Client: The target is ribonuclease P protein component 4, from the TACK group of archaea.
Target sequence: MGFKVKRRRIDKRSVAEELMKLMTLSLNHGGNLKLADRYVELARGLSMKSRVRITKRMKHFICRGCKRVLIPGVTARFRVRTKREKHIAVTCLRCGHIHRRILP
Starting binder sequence, the first parent: DIEELKDLIETTQMMAENRQSRIENIDDSSEAGRIAIEEGERFVEGANDQIEEFEEALEEMEEEEANQ

Here is the predicted structure of the unmutated complex.
């Protein structure tokens, strides 16, 4: 049996580009939030199936609580604190989940 | 770090620009069109408010880096 057929055409860079396109489409469809959230679902599904990770940059726009898109000023509130410990606090306005991300 | 904030600003700017472009293509002769334009304008305002906050934070971080 072996591995020869199923892995022949997987190009991880091509998959990574497709993930970026799906996340970009999600962010550009703020006027249709259901569609924007569907693009996130597709990106997450592709990432799991292909074992190619969604970039850290793009993951910042996915709520860990409800798995929907975090659009600054629309579906999420981003606060940047720069004084003591630099961080970004993101509140999902749809489910209330709060993310904190340290800026090293 | 500063690069992550710059990326956030760029991404939010892209969202605001794309939304503004879509508003310009909406037919404002119908009530549904006018409502969609108002919603889009609120979207752009919210995104621009966030961009201002991000840019203020970026300036503060850049000043700290320059003073060290």
């Amino acid at each position: 049996m072996g591995f020869k057929v199923k892995r022949r055409r997987i190009d991880k860079r091509s998959v990574a580009e497709e993930l970026m396109k799906l996340m970009t489409l999600s962010l550009n469809h703020g006027g249709n939030l259901k569609l924007a959230d569907r693009y996130v679902e597709l990106a997450r599904g592709l990432s799991m199936k292909s074992r190619v990770r969604i970039t850290k940059r793009m993951k910042h726009f996915i709520c860990r609580g409800c798995k929907r898109v975090l659009i600054p000023g629309v579906t999420a509130r981003f606060r940047v604190r720069t004084k003591r410990e630099k961080h970004i606090a993101v509140t999902c306005l749809r489910c209330g989940h709060i993310h904190r991300r340290i800026l090293p | 770090d500063i690069e992550e904030l710059k990326d956030l600003i760029e991404t939010t700017q892209m969202m605001a620009e794309n939304r503004q472009s879509r508003i310009e293509n909406i037919d404002d002769s119908s009530e549904a069109g006018r409502i969609a334009i108002e919603e889009g304008e609120r979207f752009v305002e919210g995104a621009n408010d966030q961009i201002e906050e991000f840019e203020e934070a970026l300036e503060e971080m850049e000043e700290e880096e320059a003073n060290q």

Consultant: Everything said here about structure or binding is a computed estimate from a prediction model, presumably a reasonable one, and none of it has been measured.

Client: Start with Q50->N, on the binder's helix 2. How does that mutant do?

Consultant: It is predicted to be strongly deleterious, so the parent stays. In the parent, Q50 lies against the target's P72 and F78, and its side chain hydrogen-bonds to the backbone of F78. The mutant is not placed with confidence, so its own contacts can't be read. N keeps the amide but is one carbon shorter, and may not reach as well.

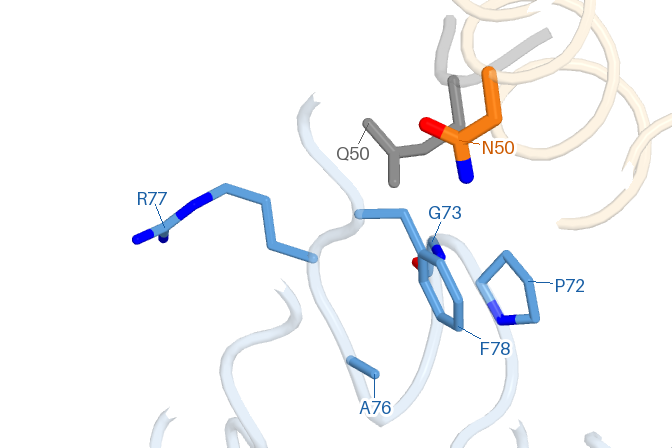
Close-up of Q50->N, with the old side chain gray, the new one orange, and the target's P72, G73, A76, R77 and F78 in blue. Dashes in these pictures mark polar contacts in a single prediction; the text goes by what most predictions agree on, which may be fewer bonds.

Client: Next, F54->V, also on helix 2. What does it do to binding?

Consultant: Predicted binding is greatly reduced, and the parent is kept. F54 sits against three target residues, P72, F78 and V80, a greasy patch that suits a large aromatic ring. V is still hydrophobic but much smaller, so it probably covers less of that patch. The model gives no trustworthy placement for this mutant, so that remains an inference.

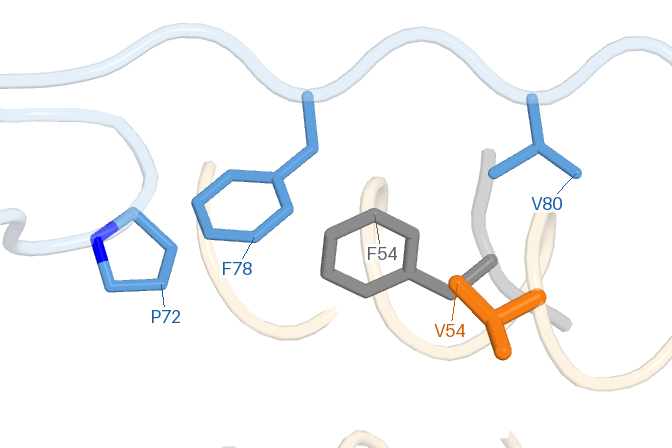
Close-up of F54->V, with the target's P72, F78 and V80.

Client: What about A57->F, one helical turn or so further along helix 2?

Consultant: This mutation is predicted to be highly deleterious; the parent is unchanged. A57 is a small side chain resting on the target's V80. F is hydrophobic too, so polarity is not the obvious problem. Its bulk may be, if there is little spare room beside V80. The predicted pose is too uncertain to show where the ring would go.

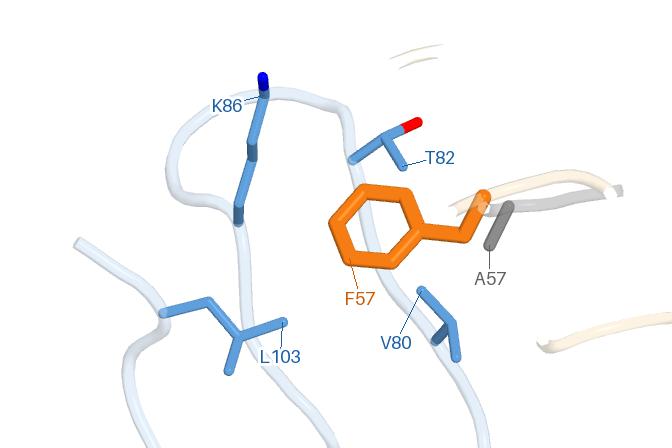
Close-up of A57->F, with the target's V80, T82, K86 and L103.

Client: On helix 1, consider E4->D. The charge stays and the side chain gets shorter. Does that matter?

Consultant: Apparently not: the mutation is predicted to be neutral, and the parent carries on without it. E4 forms a salt bridge with the target's R101 and rests on L103. D4 loses the salt bridge and only grazes L103, as might be expected of a shorter acid. Elsewhere, the binder's R19 picks up contact with the target's G31. Whether that offsets the loss can't be told, but the E4 contacts don't seem critical.

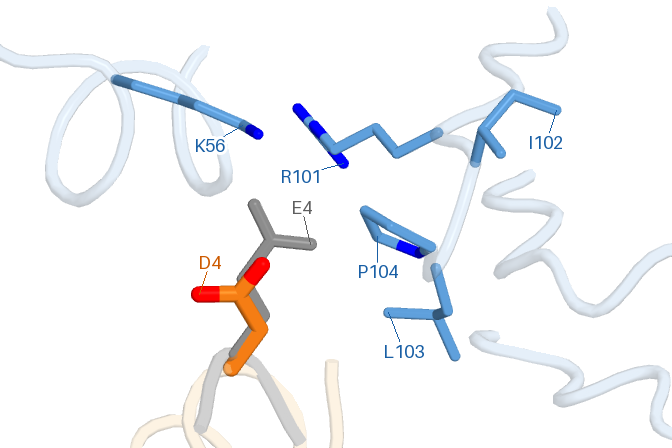
Close-up of E4->D, with the target's K56, R101, I102, L103 and P104.

Client: Back to position 54, this time F54->Y. The ring stays and a hydroxyl is added. What is the result?

Consultant: Predicted binding falls sharply, and F54 remains in the parent. The surroundings are the same target trio, P72, F78 and V80. Y is about as large as F and still aromatic, so the likely difference is its polar hydroxyl, which may be poorly accommodated among nonpolar neighbors. Again, no reliable pose is available to confirm it.

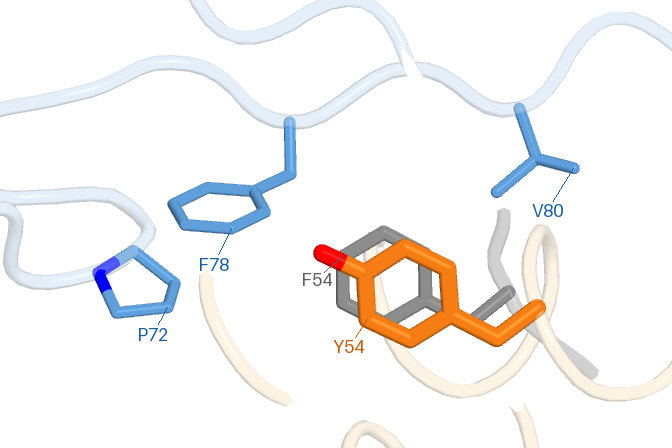
Close-up of F54->Y, with the target's P72, F78 and V80.

Client: And Q50->E, which keeps the length of Q but brings a negative charge?

Consultant: That mutant is predicted to be deleterious, so Q50 stays. The parent's side chain hydrogen-bonds to the backbone of the target's F78 and also touches P72. E has nearly the same size, so the change from a neutral amide to a charged acid is the likelier cause. The mutant's position on the target is uncertain, and its contacts can't be compared directly.

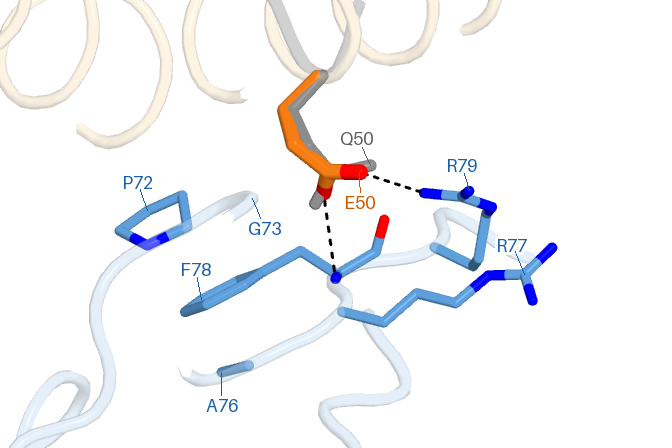
Close-up of Q50->E, with the target's P72, G73, A76, R77, F78 and R79.

Client: Helix 1 has L8. What happens with L8->F?

Consultant: Predicted binding is reduced, and the parent keeps L8. This leucine fits against two aromatic residues of the target, F61 and F78. F is also hydrophobic, but larger and rigid, and may not fit the space that L fills. With no dependable pose for the mutant, the contacts themselves don't settle the matter.

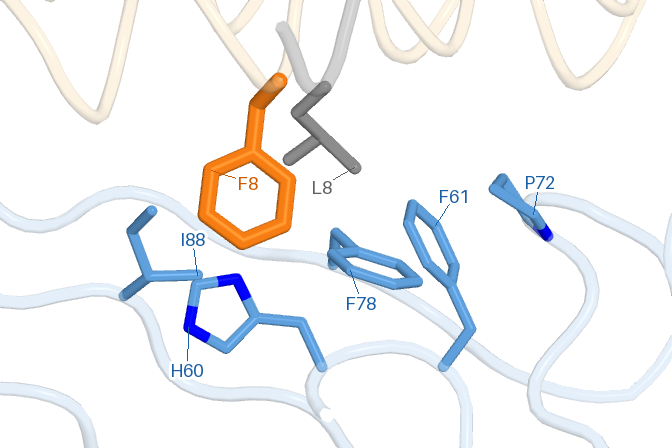
Close-up of L8->F, with the target's H60, F61, P72, F78 and I88.

Client: Take T11->S, a little further along helix 1. Does losing a methyl group change anything?

Consultant: Predicted binding is essentially unchanged, and the parent stays as it is. T11 lies against the target's F61, and S11 does the same. Both are small side chains with a hydroxyl, so the missing methyl seems to cost little here.

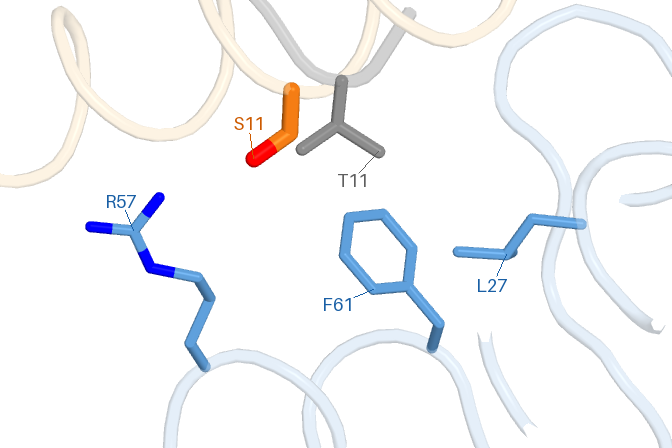
Close-up of T11->S, with the target's L27, R57 and F61.

Client: Now M61->D, near the end of helix 2. The target has a lysine close by. How does the mutant fare?

Consultant: Badly: it is predicted to be far worse than the parent, which is retained. M61 contacts the target's T82, K86 and L103. An acid could in principle attract K86, but D is short and charged, and would give up much of the hydrophobic contact M provides. That loss may outweigh any attraction, though the model doesn't settle on a pose that would show it.

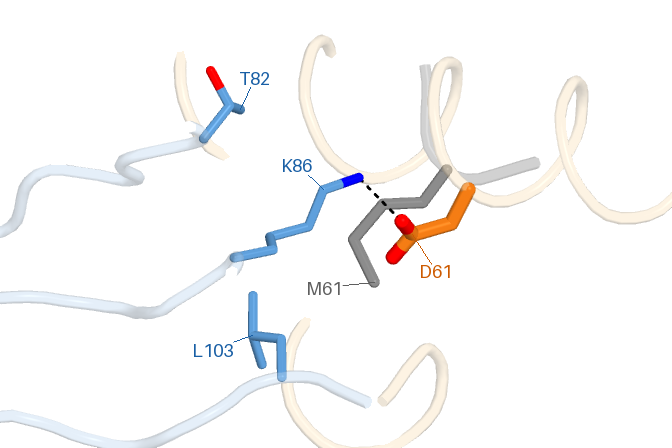
Close-up of M61->D, with the target's T82, K86 and L103.

Client: Try M61->N instead, polar but uncharged. What is predicted?

Consultant: A deleterious effect, so M61 stays in the parent. Here the new contacts are visible: N61 hydrogen-bonds to the target's K86, but the parent's packing against T82, K86 and L103 is gone. The likely lesson is that one polar contact doesn't make up for the nonpolar surface that M covers.

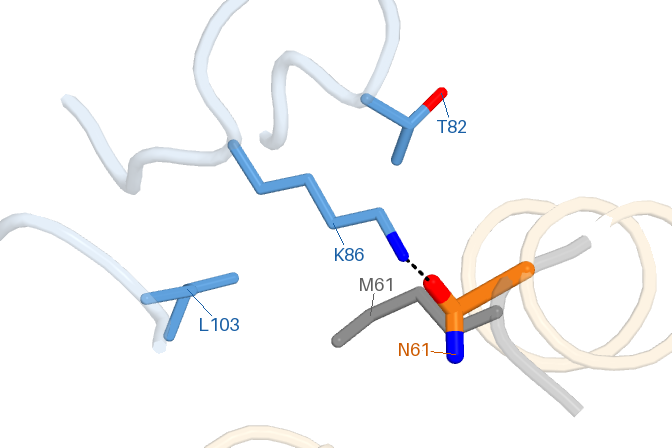
Close-up of M61->N, with the target's T82, K86 and L103.

Client: What does R19->Y do, towards the end of helix 1?

Consultant: It is predicted to be neutral, and R19 is kept. R19 makes only slight contact with the target's G31, while Y19 settles on the neighboring G30. Other contacts shift as well. The backbone of the binder's D1 hydrogen-bonds with the backbone of the target's P104, and F43 reaches G31, but T12 loses P72. The gains and losses give no clear net direction, in keeping with the outcome.

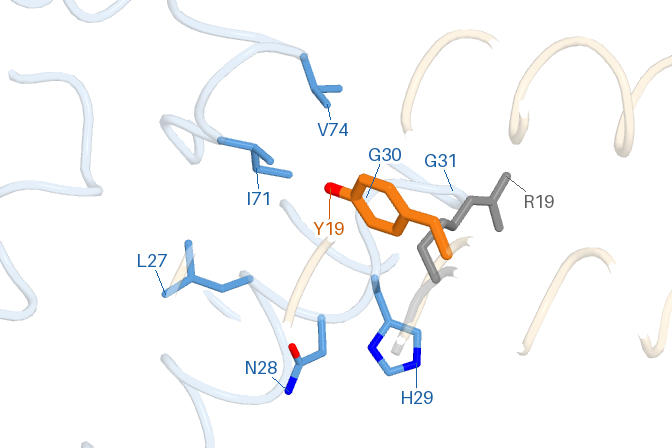
Close-up of R19->Y, with the target's L27, N28, H29, G30, G31, I71 and V74.

Client: Next door on the same helix, R22->K. Does swapping one positive charge for another matter?

Consultant: Predicted binding is unchanged, and the parent stays the same. R22 lightly touches the target's N28 and H29, and K22 does likewise. The charge is preserved and the contact was slight to begin with, so little change is to be expected.

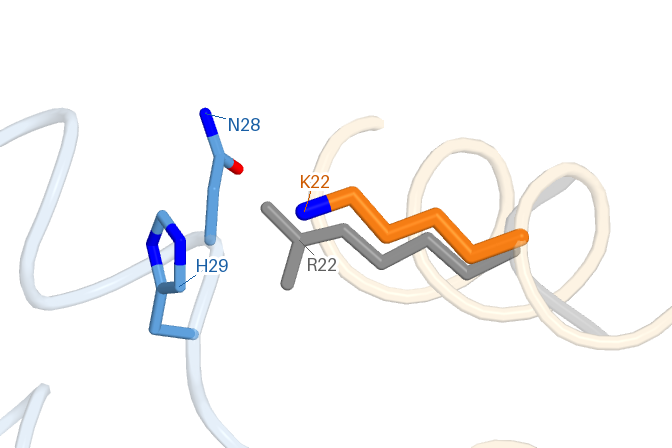
Close-up of R22->K, with the target's N28 and H29.

Client: Position 50 once more, with Q50->V. Can a purely hydrophobic side chain work beside P72 and F78?

Consultant: The prediction says no: binding is much reduced, and Q50 remains. V could touch nonpolar neighbors, but its side chain can't form the hydrogen bond that Q50 makes to the backbone of the target's F78. That loss is a plausible reason, although the mutant's pose is too doubtful to check it.

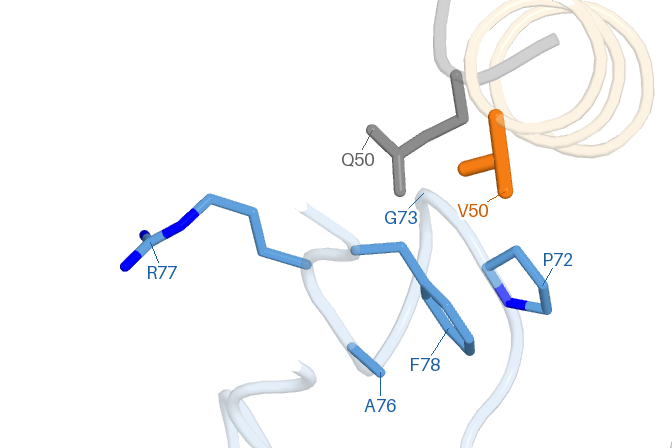
Close-up of Q50->V, with the target's P72, G73, A76, R77 and F78.

Client: And R19->N, a smaller polar residue at position 19?

Consultant: Another neutral prediction, leaving the parent with R19. The N19 side chain hydrogen-bonds to the backbone of the target's N28, where R19 had only a faint contact with G31. At the same time, the binder's T11 loses its contact with the target's F61. A local gain and a loss elsewhere may roughly cancel.

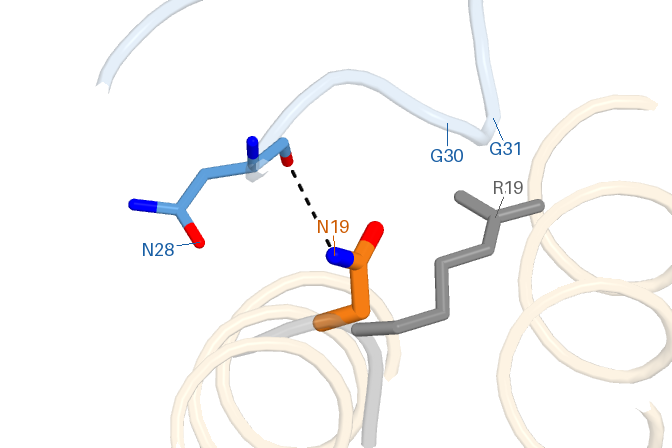
Close-up of R19->N, with the target's N28, G30 and G31.

Client: On helix 2, what about A47->L?

Consultant: Predicted binding is improved, and this mutant becomes the parent. A47 hardly reaches the target's P72 and G73, whereas L47 sits firmly against P72. A larger hydrophobic side chain probably makes better use of this nonpolar spot. The binder's L5 also gains contact with the target's V80, so the benefit may not all come from position 47 itself.

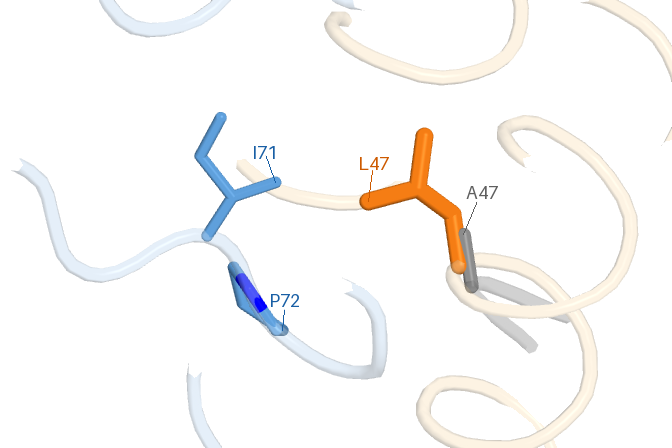
Close-up of A47->L, with the target's I71 and P72.

Client: With L47 in the parent, consider A57->G. Is a still smaller residue acceptable there?

Consultant: It is predicted to be deleterious, so A57 stays. G57 has only marginal contact with the target's V80 and T82, while A57 rests properly on V80. Losing the methyl group probably removes useful contact. The salt bridge between the binder's E53 and the target's R77 also disappears, while M61 now touches L103.

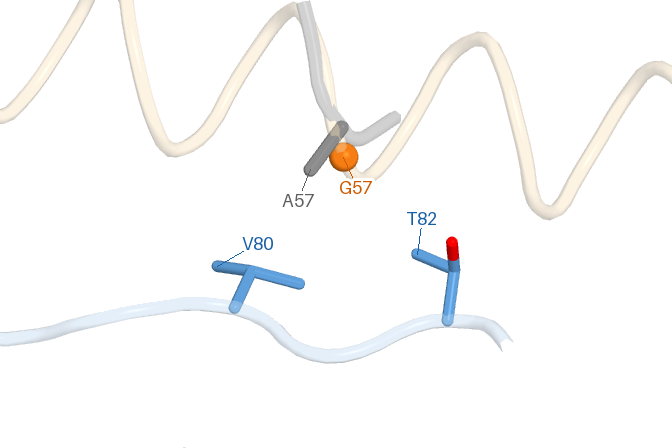
Close-up of A57->G, with the target's V80 and T82.

Client: At the very start of the chain, in the loop before helix 1, what does D1->G do?

Consultant: The mutation is predicted to be beneficial, and G1 joins L47 in the parent. The contacts don't really explain why. The backbone hydrogen bond between position 1 and the target's P104 is there before and after, so the D side chain isn't needed for it. Elsewhere, L47 gains contact with the target's V74, and E4 loses L103.

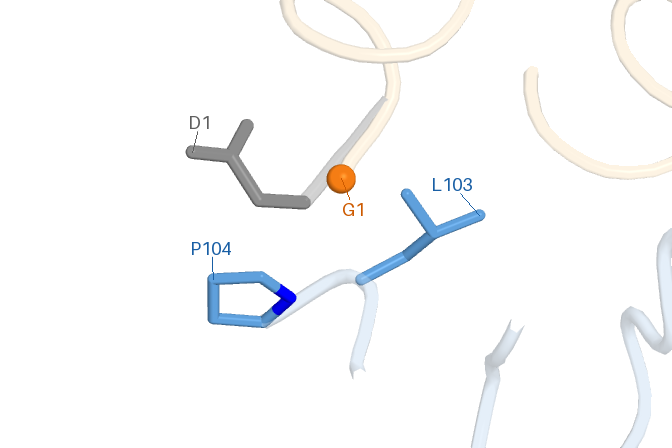
Close-up of D1->G, with the target's L103 and P104.

Client: Does A57->G look any different in this newer parent?

Consultant: No, predicted binding is again reduced, and A57 is kept. As before, the contact with the target's V80 weakens to a marginal touch on V80 and T82. This time the other loss is a hydrogen bond from the binder's R22 to the target's H29. The weakened V80 contact is common to both backgrounds, which makes it the more likely cause.

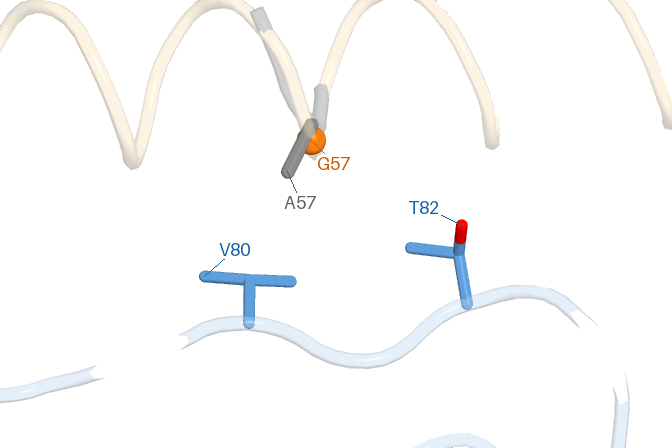
Close-up of A57->G in the newer parent, with the target's V80 and T82.

Client: Finally for helix 2's first half, F43->M. What does replacing the ring with a flexible chain do?

Consultant: It is predicted to be beneficial, and the mutant becomes the parent. F43 touches the target's G30, G31, L33 and V74; M43 keeps only L33 and V74. The binder's R19 gains contact with the target's I71. Fewer direct contacts alone wouldn't predict a gain, so the reason is uncertain. M may simply suit the two nonpolar residues it keeps.

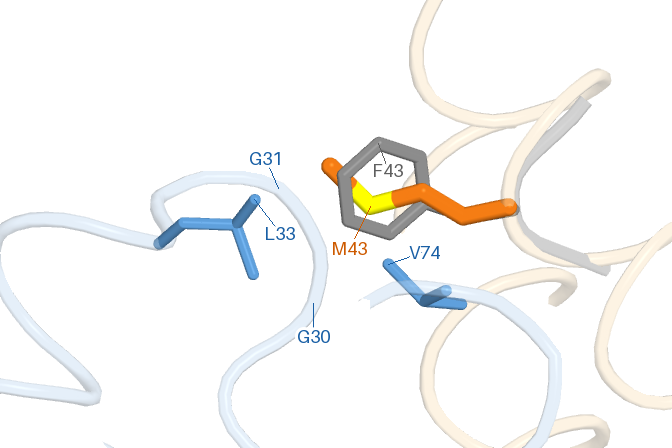
Close-up of F43->M, with the target's G30, G31, L33 and V74.

Client: Which design comes out best overall?

Consultant: The one carrying A47->L + D1->G + F43->M, with predicted binding much improved over the starting binder.
Best design: GIEELKDLIETTQMMAENRQSRIENIDDSSEAGRIAIEEGERMVEGLNDQIEEFEEALEEMEEEEANQ

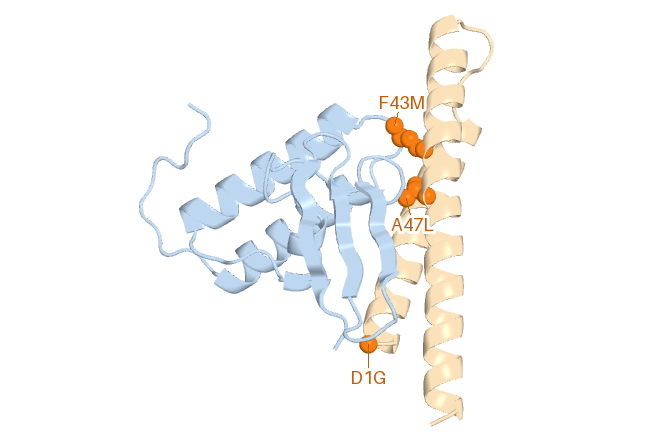
The whole final complex, with the target pale blue, the binder pale orange, and the side chains that differ from the start as orange spheres.

Client: So what does this target want from a binder?

Consultant: The predictions favor a mostly nonpolar helix 2 face with a few exact polar contacts. Position 54 wants F, against the target's P72, F78 and V80; neither a smaller residue nor an added hydroxyl is tolerated. Position 50 wants Q, since shortening it, charging it or making it hydrophobic all hurt. Position 57 wants A, with both F and G worse. Position 61 favors M over D or N.

On helix 1, L8 is preferred to F beside the target's F61 and F78. L at 47 and M at 43 help against the loop around P72 and V74, though M43 was tried only with L47 and G1 present. G1 helps for reasons the contacts leave open.

Positions 4, 11, 19 and 22 tolerate the modest changes tried, but only in the starting background. R19 makes more contacts in the final model, so it may matter more there. The salt bridges from D7, E53 and E64 to the target's R57, R77 and K86 suit a basic surface, but no substitution tests them. What to avoid is bulk at 57, polar groups at 54 or 61, and any loss of Q50's side chain.